The target is an AraC family transcriptional regulator from an unclassified Bradyrhizobium.

Target sequence, possibly a single domain: MVMRFRELIEQHYRDHPPLGFYARKLGVTTARLNSCCRVTTGRSSLALINDRLLTEAKRSLLYSDMTVNEIGVALGYDDAAYFNRFFSRRVGLPPGRFRDTPYLGTAEVDRVHWIKLEL

Starting minibinder sequence: SDNELLNEAESREVIEKLSKYASFSPEQLEEFLKLYFKKNPGKPATRSELADAVDSFSDYLEKQ

In silico complex, binder last:
Amino acid sequence: MVMRFRELIEQHYRDHPPLGFYARKLGVTTARLNSCCRVTTGRSSLALINDRLLTEAKRSLLYSDMTVNEIGVALGYDDAAYFNRFFSRRVGLPPGRFRDTPYLGTAEVDRVHWIKLEL
Amino acid sequence: SDNELLNEAESREVIEKLSKYASFSPEQLEEFLKLYFKKNPGKPATRSELADAVDSFSDYLEKQ
């Protein structure tokens, strides 16, 4: 189930479908989907969706020439303020600051600055 | 602006948009609306305050 859920996330995460969309595609309830995600990965179903959005945001900031605004739009946020809020809350830095100095984010992002500095 | 006070109808519209970005199911959105307006009856809110409330509920959902 969780592998199929990750495949659906990959296909749809930019569209921000409600969690019920994924559950219907998998033939389960949202509660069942969440339970399976927690058992298999230690993460809730909602957390897995948000993890994919965040991973793509970081990748785009570090490895593309897209502006912060363009990244937000590509991720399906038609409100740039909400994308900035989503990112900042989870990383501890605004997207523009993360692009320039990723080592100032959370401890989990400290090693990203090594990659950027060597490129 | 994020500091403009919103009436109840405007607040519902903002919450519905924020819930889309937060991937709420219809049931989760309804639960949030009931809890929020029961706790804040007739209280004007800014976009920032609504975003804080939705984010707090999203954090709760992520931990479920």
């Amino acid at each position: 189930m969780v592998m199929r859920f990750r495949e659906l996330i990959e296909q749809h995460y930019r569209d921000h479908p409600p969690l019920g969309f994924y559950a219907r595609k998998l033939g389960v309830t949202t509660a069942r989907l969440n339970s399976c995600c927690r058992v298999t990965t230690g993460r809730s179903s909602l957390a897995l969706i948000n993890d994919r959005l965040l991973t793509e945001a970081k990748r785009s900031l570090l490895y593309s020439d897209m502006t912060v605004n363009e990244i937000g739009v590509a991720l399906g946020y038609d409100d740039a303020a909400y994308f900035n809020r989503f990112f900042s809350r989870r990383v501890g830095l605004p997207p523009g600051r993360f692009r320039d100095t990723p080592y100032l984010g959370t401890a989990e992002v400290d090693r990203v600055h090594w990659i950027k500095l060597e490129l | 602006s994020d500091n403009e006070l919103l009436n109840e109808a405007e607040s519902r519209e903002v919450i519905e948009k924020l819930s889309k970005y937060a991937s709420f199911s219809p049931e989760q959105l309804e639960e949030f609306l009931k809890l929020y307006f029961k706790k804040n009856p007739g209280k004007p809110a800014t976009r920032s305050e609504l975003a804080d409330a939705v984010d707090s509920f999203s954090d709760y959902l992520e931990k479920q």

Every verdict on binding here comes from a computed prediction, as does every structure, and nothing has been measured.

The first candidate carries E62L, in the binder's third helix. Glu62 forms a salt bridge with the target's Arg90, hydrogen bonds to Asn50, rests against Leu46 and Ala47, and makes a backbone hydrogen bond to Ser44. The modelled interface deteriorates. The leucine variant has no reliable binding pose, so its contacts cannot be read. Leucine could plausibly supply the packing, but it has no way to replace the side chain's polar interactions.

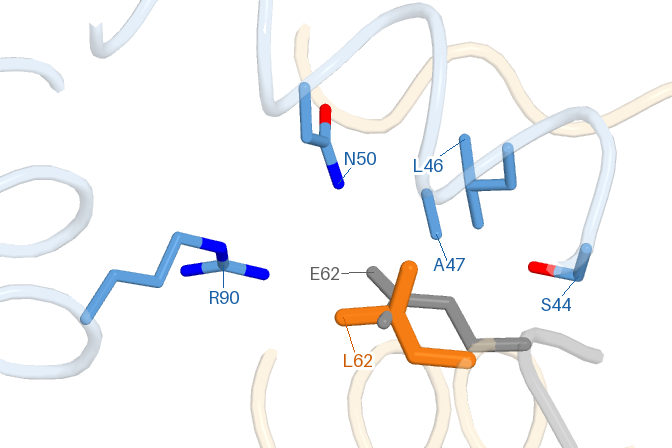
E62L near target residues Ser44, Leu46, Ala47, Asn50 and Arg90, with the old side chain in gray, the new one in orange and the target's residues in blue. Only one of the repeated predictions is pictured each time, with dashes for its possible hydrogen bonds; only those that persist from model to model count as bonds in the text.

E62Y replaces the same glutamate, the partner of the target's Asn50 and Arg90, with an aromatic side chain that can hydrogen bond. The predicted loss is large, and again the binder's placement is uncertain. A hydroxyl is probably a poor substitute for a negative charge, and the ring may be hard to accommodate.

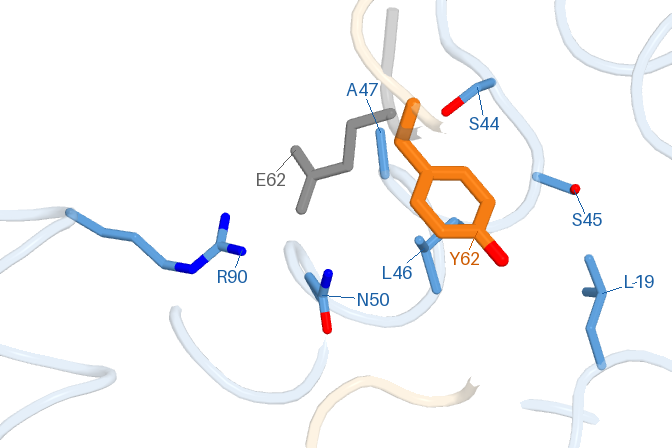
E62Y laid onto the earlier design's pose, with target residues including Leu46, Asn50 and Arg90.

One turn back along the helix, S58T adds a methyl group to a serine that only grazes the target's Leu46, Asn50 and Arg90. This substitution is predicted to be helpful, and it enters the baseline, the best design so far. Thr58 makes the same faint contacts, so they do not explain the gain. The methyl may fill a little space at the interface.

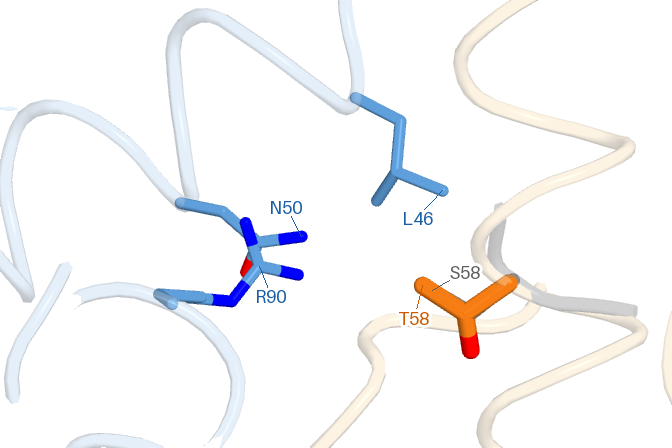
S58T beside the target's Leu46, Asn50 and Arg90.

The next candidate combines K20Q and D52V. Lys20, in the binder's first helix, hydrogen bonds to the backbone of the target's Asp15, while Asp52, in the third, forms a salt bridge with the target's Arg85. The result is expected to be a much weaker binder. Gln20 merely brushes target His16, Val52 hardly reaches Arg85, and binder Gln64 loses its backbone hydrogen bond to target Asn34. The missing salt bridge is a reasonable suspect, though this pair cannot separate the two effects.

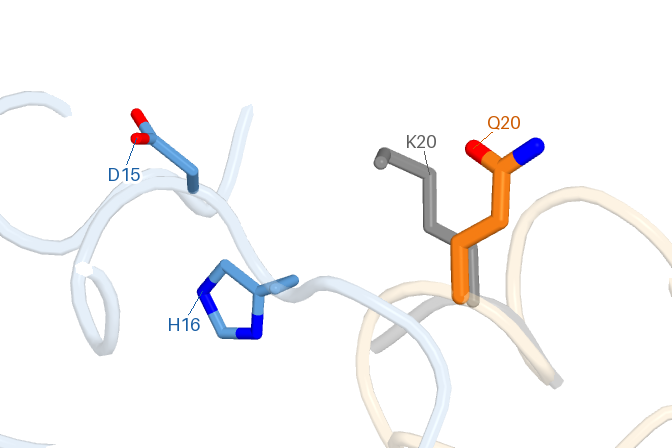
K20Q with the target's Asp15 and His16.

Y21A removes a ring from the first helix. Tyr21 lies against the target's Tyr77 and Tyr82, hydrogen bonds to both the side chain and backbone of Asp78, and uses its own backbone to bond with His16. The change is predicted to be harmful. Alanine keeps the His16 bond and some packing on both tyrosines, but the Asp78 bonds disappear. Other contacts shift too: binder Leu18 and Ala51 find new packing, while Lys20 and Ser23 lose their hydrogen bonds to the target's backbone. The tyrosine may help set how this whole stretch sits.

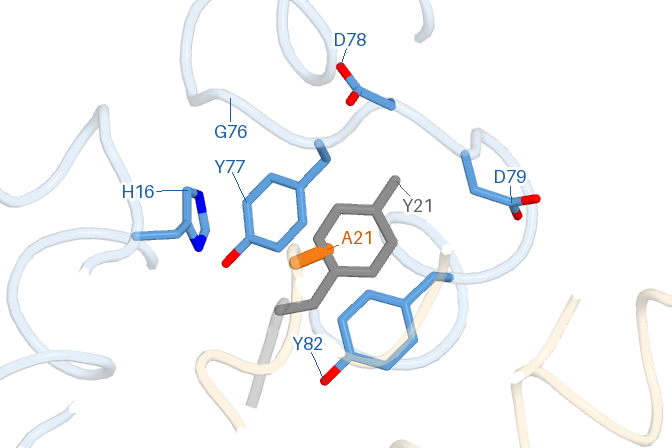
Y21A among target residues including His16, Tyr77, Asp78 and Tyr82.

Also in the first helix, K17N changes a lysine that makes only glancing contact with the target's Asp78. A predicted loss follows. Asn17 has no consistent partner, and binder Lys20 loses its bond to the backbone of target Asp15. Even without a salt bridge, a positive charge may be useful near this acidic loop.

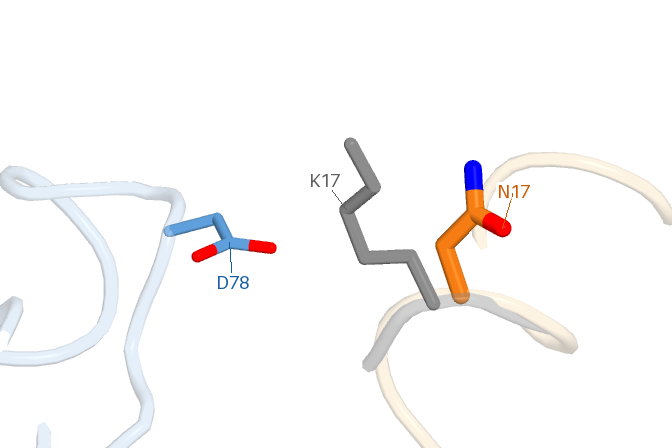
K17N and the target's Asp78.

L61H and K63E arrive together near the end of the third helix. Leu61 sits against the target's Leu46, and Lys63 makes a backbone hydrogen bond to the target's Arg38. The modelled interface deteriorates sharply. Glu63 retains the backbone bond, whereas His61 only skims target Ser44 and Leu46. Trading a hydrophobic contact for a more polar ring could account for the result, but the charge reversal may contribute as well.

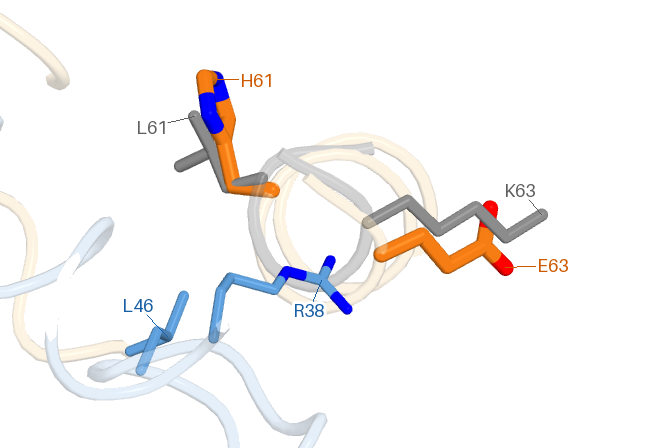
L61H and K63E with the target's Arg38 and Leu46.

A22K puts a long, positive side chain in the first helix, where alanine lightly touches the target's Leu46. It is predicted to be very harmful. Lys22 ends up close to the target's Arg90, another positive charge. Binder Ser23 gains a hydrogen bond to the backbone of target Pro17, but binder Leu61 comes away from Leu46 and Lys20 loses its bond to target Asp15. Repulsion and crowding are both likely causes.

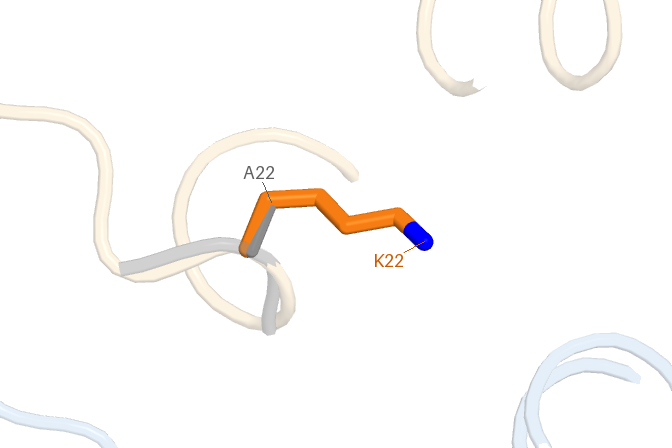
A22K on the binder, with no target residue close enough to draw.

F32L trims a phenylalanine in the second helix that has no regular contact with the target. The modelled interface improves, and Leu32 joins Thr58 in the baseline. The leucine also stays clear of the target, and binder Tyr21 even loses its hydrogen bond to the backbone of target Asp78. The contacts offer no explanation, although a change in how the binder's helices fit together is one possibility.

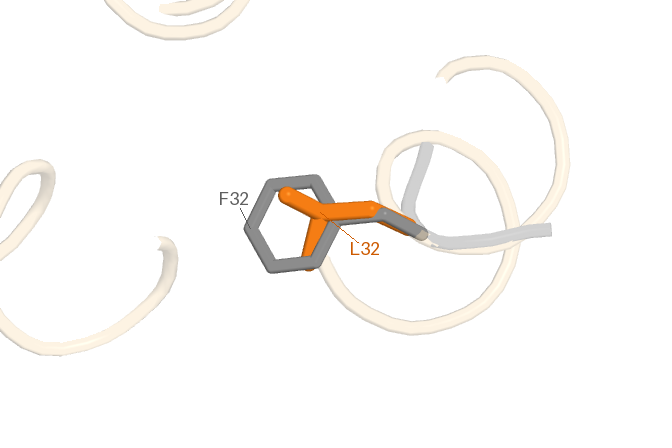
F32L on the binder, with no target residue within drawing range.

Another candidate pairs S48T with D52L. Both third-helix positions face the target's Arg85, which Ser48 grazes and Asp52 holds in a salt bridge. Together they bring a large predicted loss. Neither new residue keeps a steady contact with the target, and binder Asp55 loses a hydrogen bond to target Tyr82. Removal of Asp52 is the feature shared with the earlier K20Q and D52V pair, though it again comes with a second substitution.

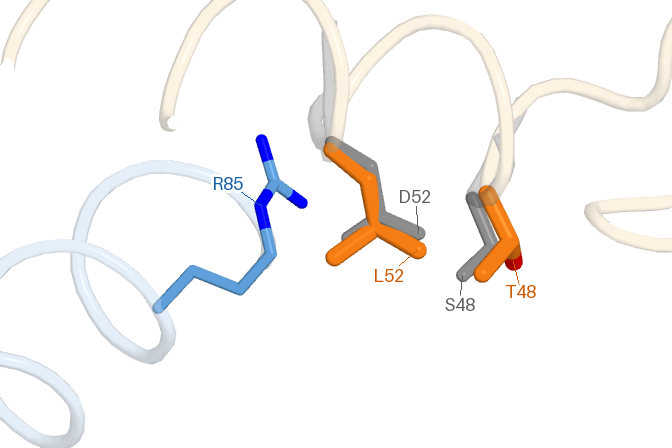
S48T and D52L near the target's Arg85.

E62N offers a shorter, neutral, polar replacement for the glutamate that engages the target's Ser44, Leu46, Ala47, Asn50 and Arg90. This candidate is expected to be a weaker binder than the baseline. Asn62 hydrogen bonds to Ser44 and, through its backbone, to target Arg38, but gives up the packing, the Asn50 bond and the salt bridge. New contacts elsewhere, including a salt bridge from binder Lys17 to target Asp78, do not make up the difference. Taken with leucine and tyrosine, this suggests that the site favors glutamate's combination of reach and charge.

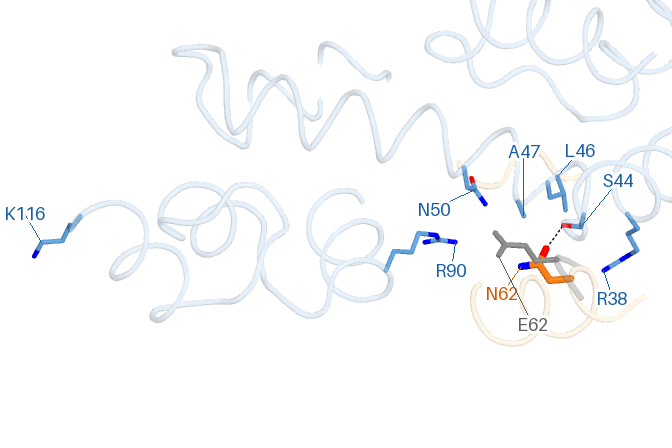
E62N with target residues including Arg38, Ser44, Asn50 and Arg90.

K20I places a branched hydrophobic residue where lysine, in the current baseline, only brushes the target's Asp15 and His16. The substitution is predicted to be harmless but brings no gain, so it is not kept. Ile20 stays in faint contact with His16, and binder Tyr21 switches its hydrogen bond from the side chain of target Asp78 to its backbone. The lysine's charge appears dispensable in this setting.

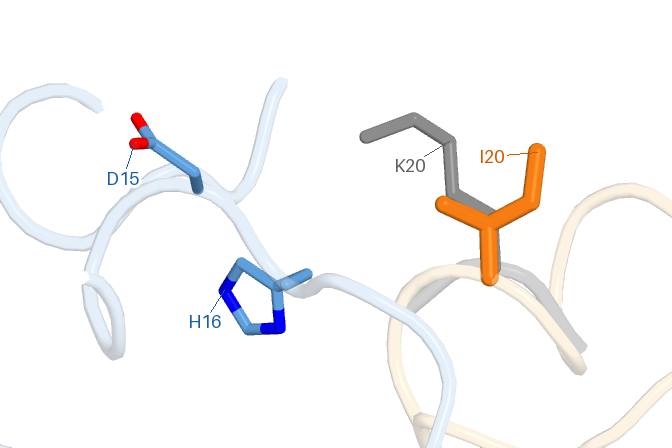
K20I beside the target's Asp15 and His16.

Y21H swaps one ring for another. Tyr21 now nestles against the target's Tyr77, Asp79 and Tyr82, with hydrogen bonds to His16, Asp78 and the backbone of Asp79. The outcome is a predicted loss. Histidine preserves a good deal, bonding to His16 and Asp78 and packing against Tyr77, Asp78 and Tyr82. However, the Asp79 contacts go, as does the bond from binder Asp55 to Tyr82. Since alanine also falls short, the full length of tyrosine and its hydroxyl probably matter.

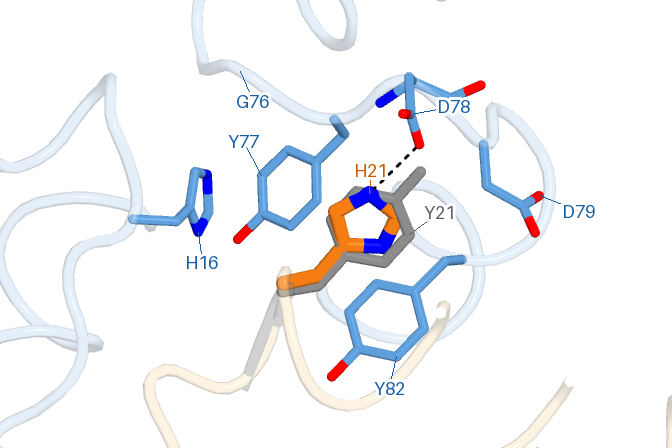
Y21H among target residues including Tyr77, Asp78, Asp79 and Tyr82.

With K63M, the binder loses the charge on a lysine that at this stage scarcely meets the target's Arg38. The modelled interface is essentially unchanged, and the baseline stays as it is. Met63 is just as loosely associated with Arg38. Such tolerance hints that L61H was the costlier half of the earlier pair, although methionine does not test the effect of a negative charge.

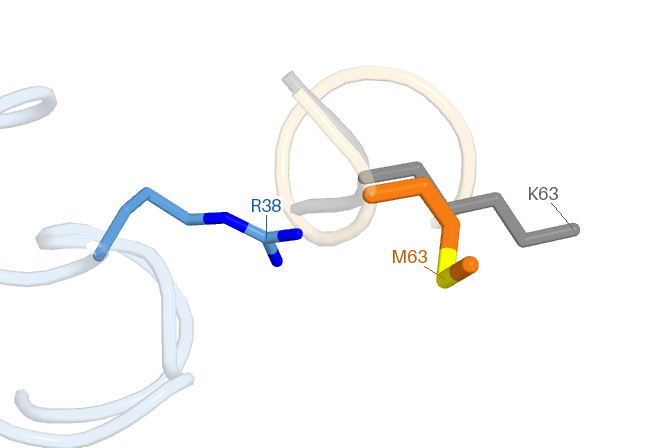
K63M next to the target's Arg38.

D52Y changes only Asp52, replacing the salt bridge partner of the target's Arg85 with an aromatic residue. The modelled interface deteriorates markedly. Tyrosine can in principle stack against arginine, but Tyr52 finds no lasting contact, and binder Asp55 loses its bond to target Tyr82. Here the damage can be assigned to position 52 alone, most likely through loss of the charge pair.

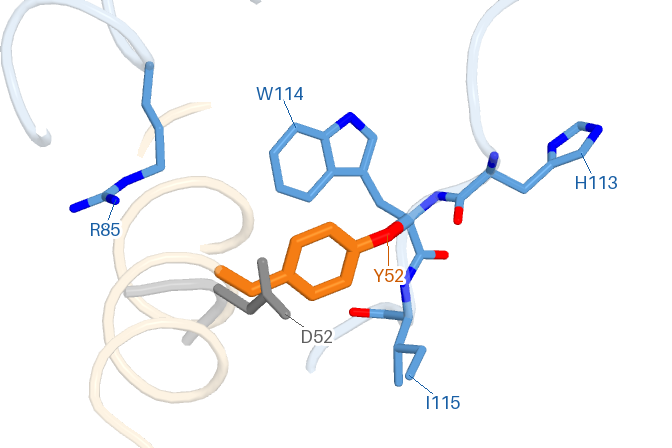
D52Y with the target's Arg85, His113, Trp114 and Ile115.

D52T exchanges that aspartate, still paired with target Arg85 in the baseline, for a polar residue of similar size. A much weaker binder is expected. Thr52 does hydrogen bond to Arg85, while the bond between binder Asp55 and target Tyr82 again disappears. A neutral hydrogen bond apparently cannot stand in for the salt bridge.

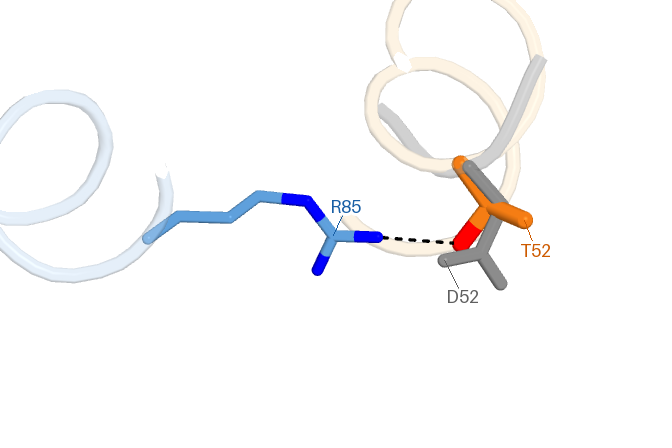
D52T facing the target's Arg85.

D52W sets the largest aromatic side chain in place of the same salt bridge to target Arg85. It is predicted to be strongly harmful. Trp52 makes only passing contact with the target's Arg89, and binder Asp55 once more loses its bond to target Tyr82. Aliphatic, aromatic and small polar replacements have all accompanied large losses, which points to the missing negative charge as the common cause.

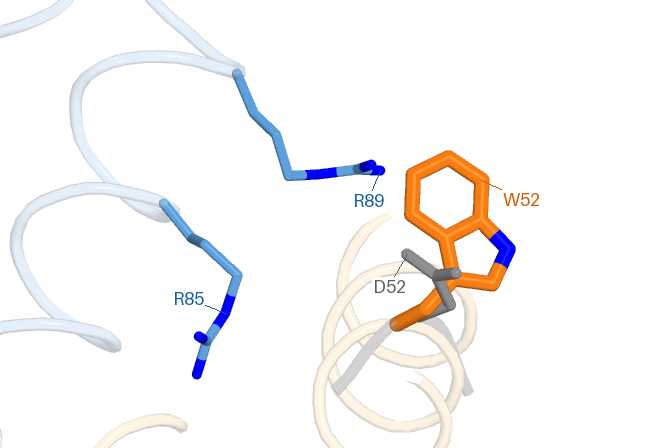
D52W near the target's Arg85 and Arg89.

D59E and E62A alter two acids in the third helix. The first lengthens the salt bridge partner of the target's Arg89, and the second cuts back the side chain that meets the target's Leu46, Ala47, Asn50 and Arg90. The predicted loss is large, with no dependable pose to inspect. Losing Glu62 would fit the other results at that position, but the effect of D59E is unknown.

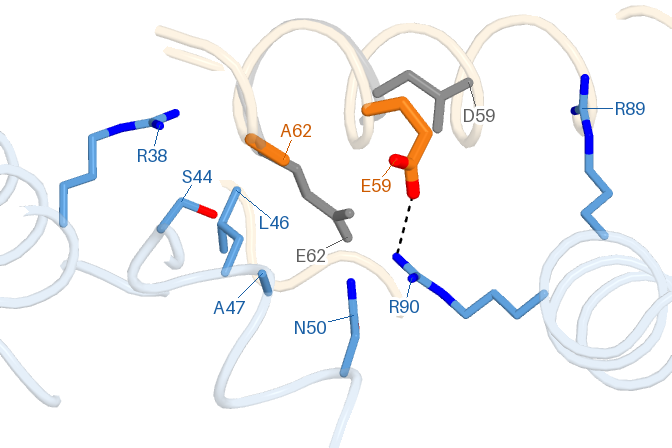
D59E and E62A with target residues including Leu46, Asn50, Arg89 and Arg90.

F24L and A51V change two hydrophobic residues. Phe24, in the loop after the binder's first helix, lightly touches the target's Pro18, and Ala51, in the third helix, leans on the target's Arg85. The pair yields a predicted gain, and both are carried forward. Leu24 still only grazes Pro18, while Val51 spreads its contact across target Ala81, Tyr82 and Arg85.

The surrounding helix adjusts as well. Binder Val54 now meets target Tyr82, and new salt bridges link binder Arg47 to target Asp79 and binder Asp52 to target Arg89. In exchange, binder Asp55 gives up its hydrogen bond to Tyr82 and its salt bridge to Arg85, and binder Asp59 its salt bridge to Arg89. Fuller packing by valine is an appealing explanation, but neither substitution is tested alone.

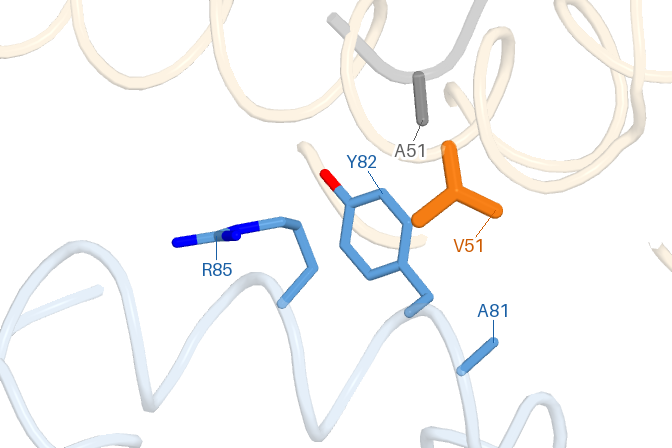
A51V against the target's Ala81, Tyr82 and Arg85.

That candidate is the best overall, combining F24L, F32L, A51V and S58T. Its interface is modelled with confidence, and it is expected to be a much stronger binder than the starting design.

Final sequence: SDNELLNEAESREVIEKLSKYASLSPEQLEELLKLYFKKNPGKPATRSELVDAVDSFTDYLEKQ

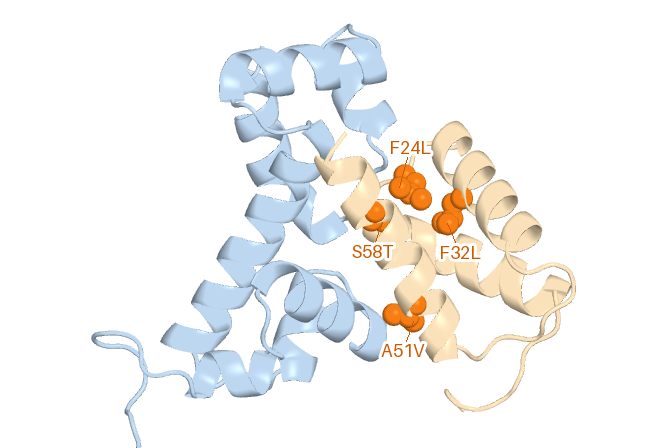
The whole final complex, with the target in pale blue, the binder in pale orange and the side chains that differ from the start as orange spheres.

Against this target, the predictions favor an acidic helix face opposite the target's Arg85, Arg89 and Arg90. On the binder, that means above all an aspartate at position 52 and a glutamate at 62, with Asp55 and Asp59 alongside. The exact pairings can move: in the final model, Asp52 bridges to Arg89, Glu62 to Arg90 and Asp55 to both. A second anchor is binder Tyr21, which fits against the target's Tyr77 and Tyr82 and hydrogen bonds to the acidic loop between them. Positive binder residues, Lys17 and Arg47, appear to suit the neighborhood of that loop.

Around these anchors, the predictions favor modest hydrophobic side chains, with binder Leu18, Val51 and Val54 on target Tyr82 and binder Leu61 on target Leu46. Threonine at 58 and leucine at 32 help for reasons the contacts do not reveal, and Leu24 is supported only in combination with Val51. Binder positions 20 and 63 each tolerate a hydrophobic replacement. The changes to avoid are neutral residues at 52 or 62, a smaller side chain at 21, loss of the lysine at 17, and a long positive residue at 22, close to the target's Arg90.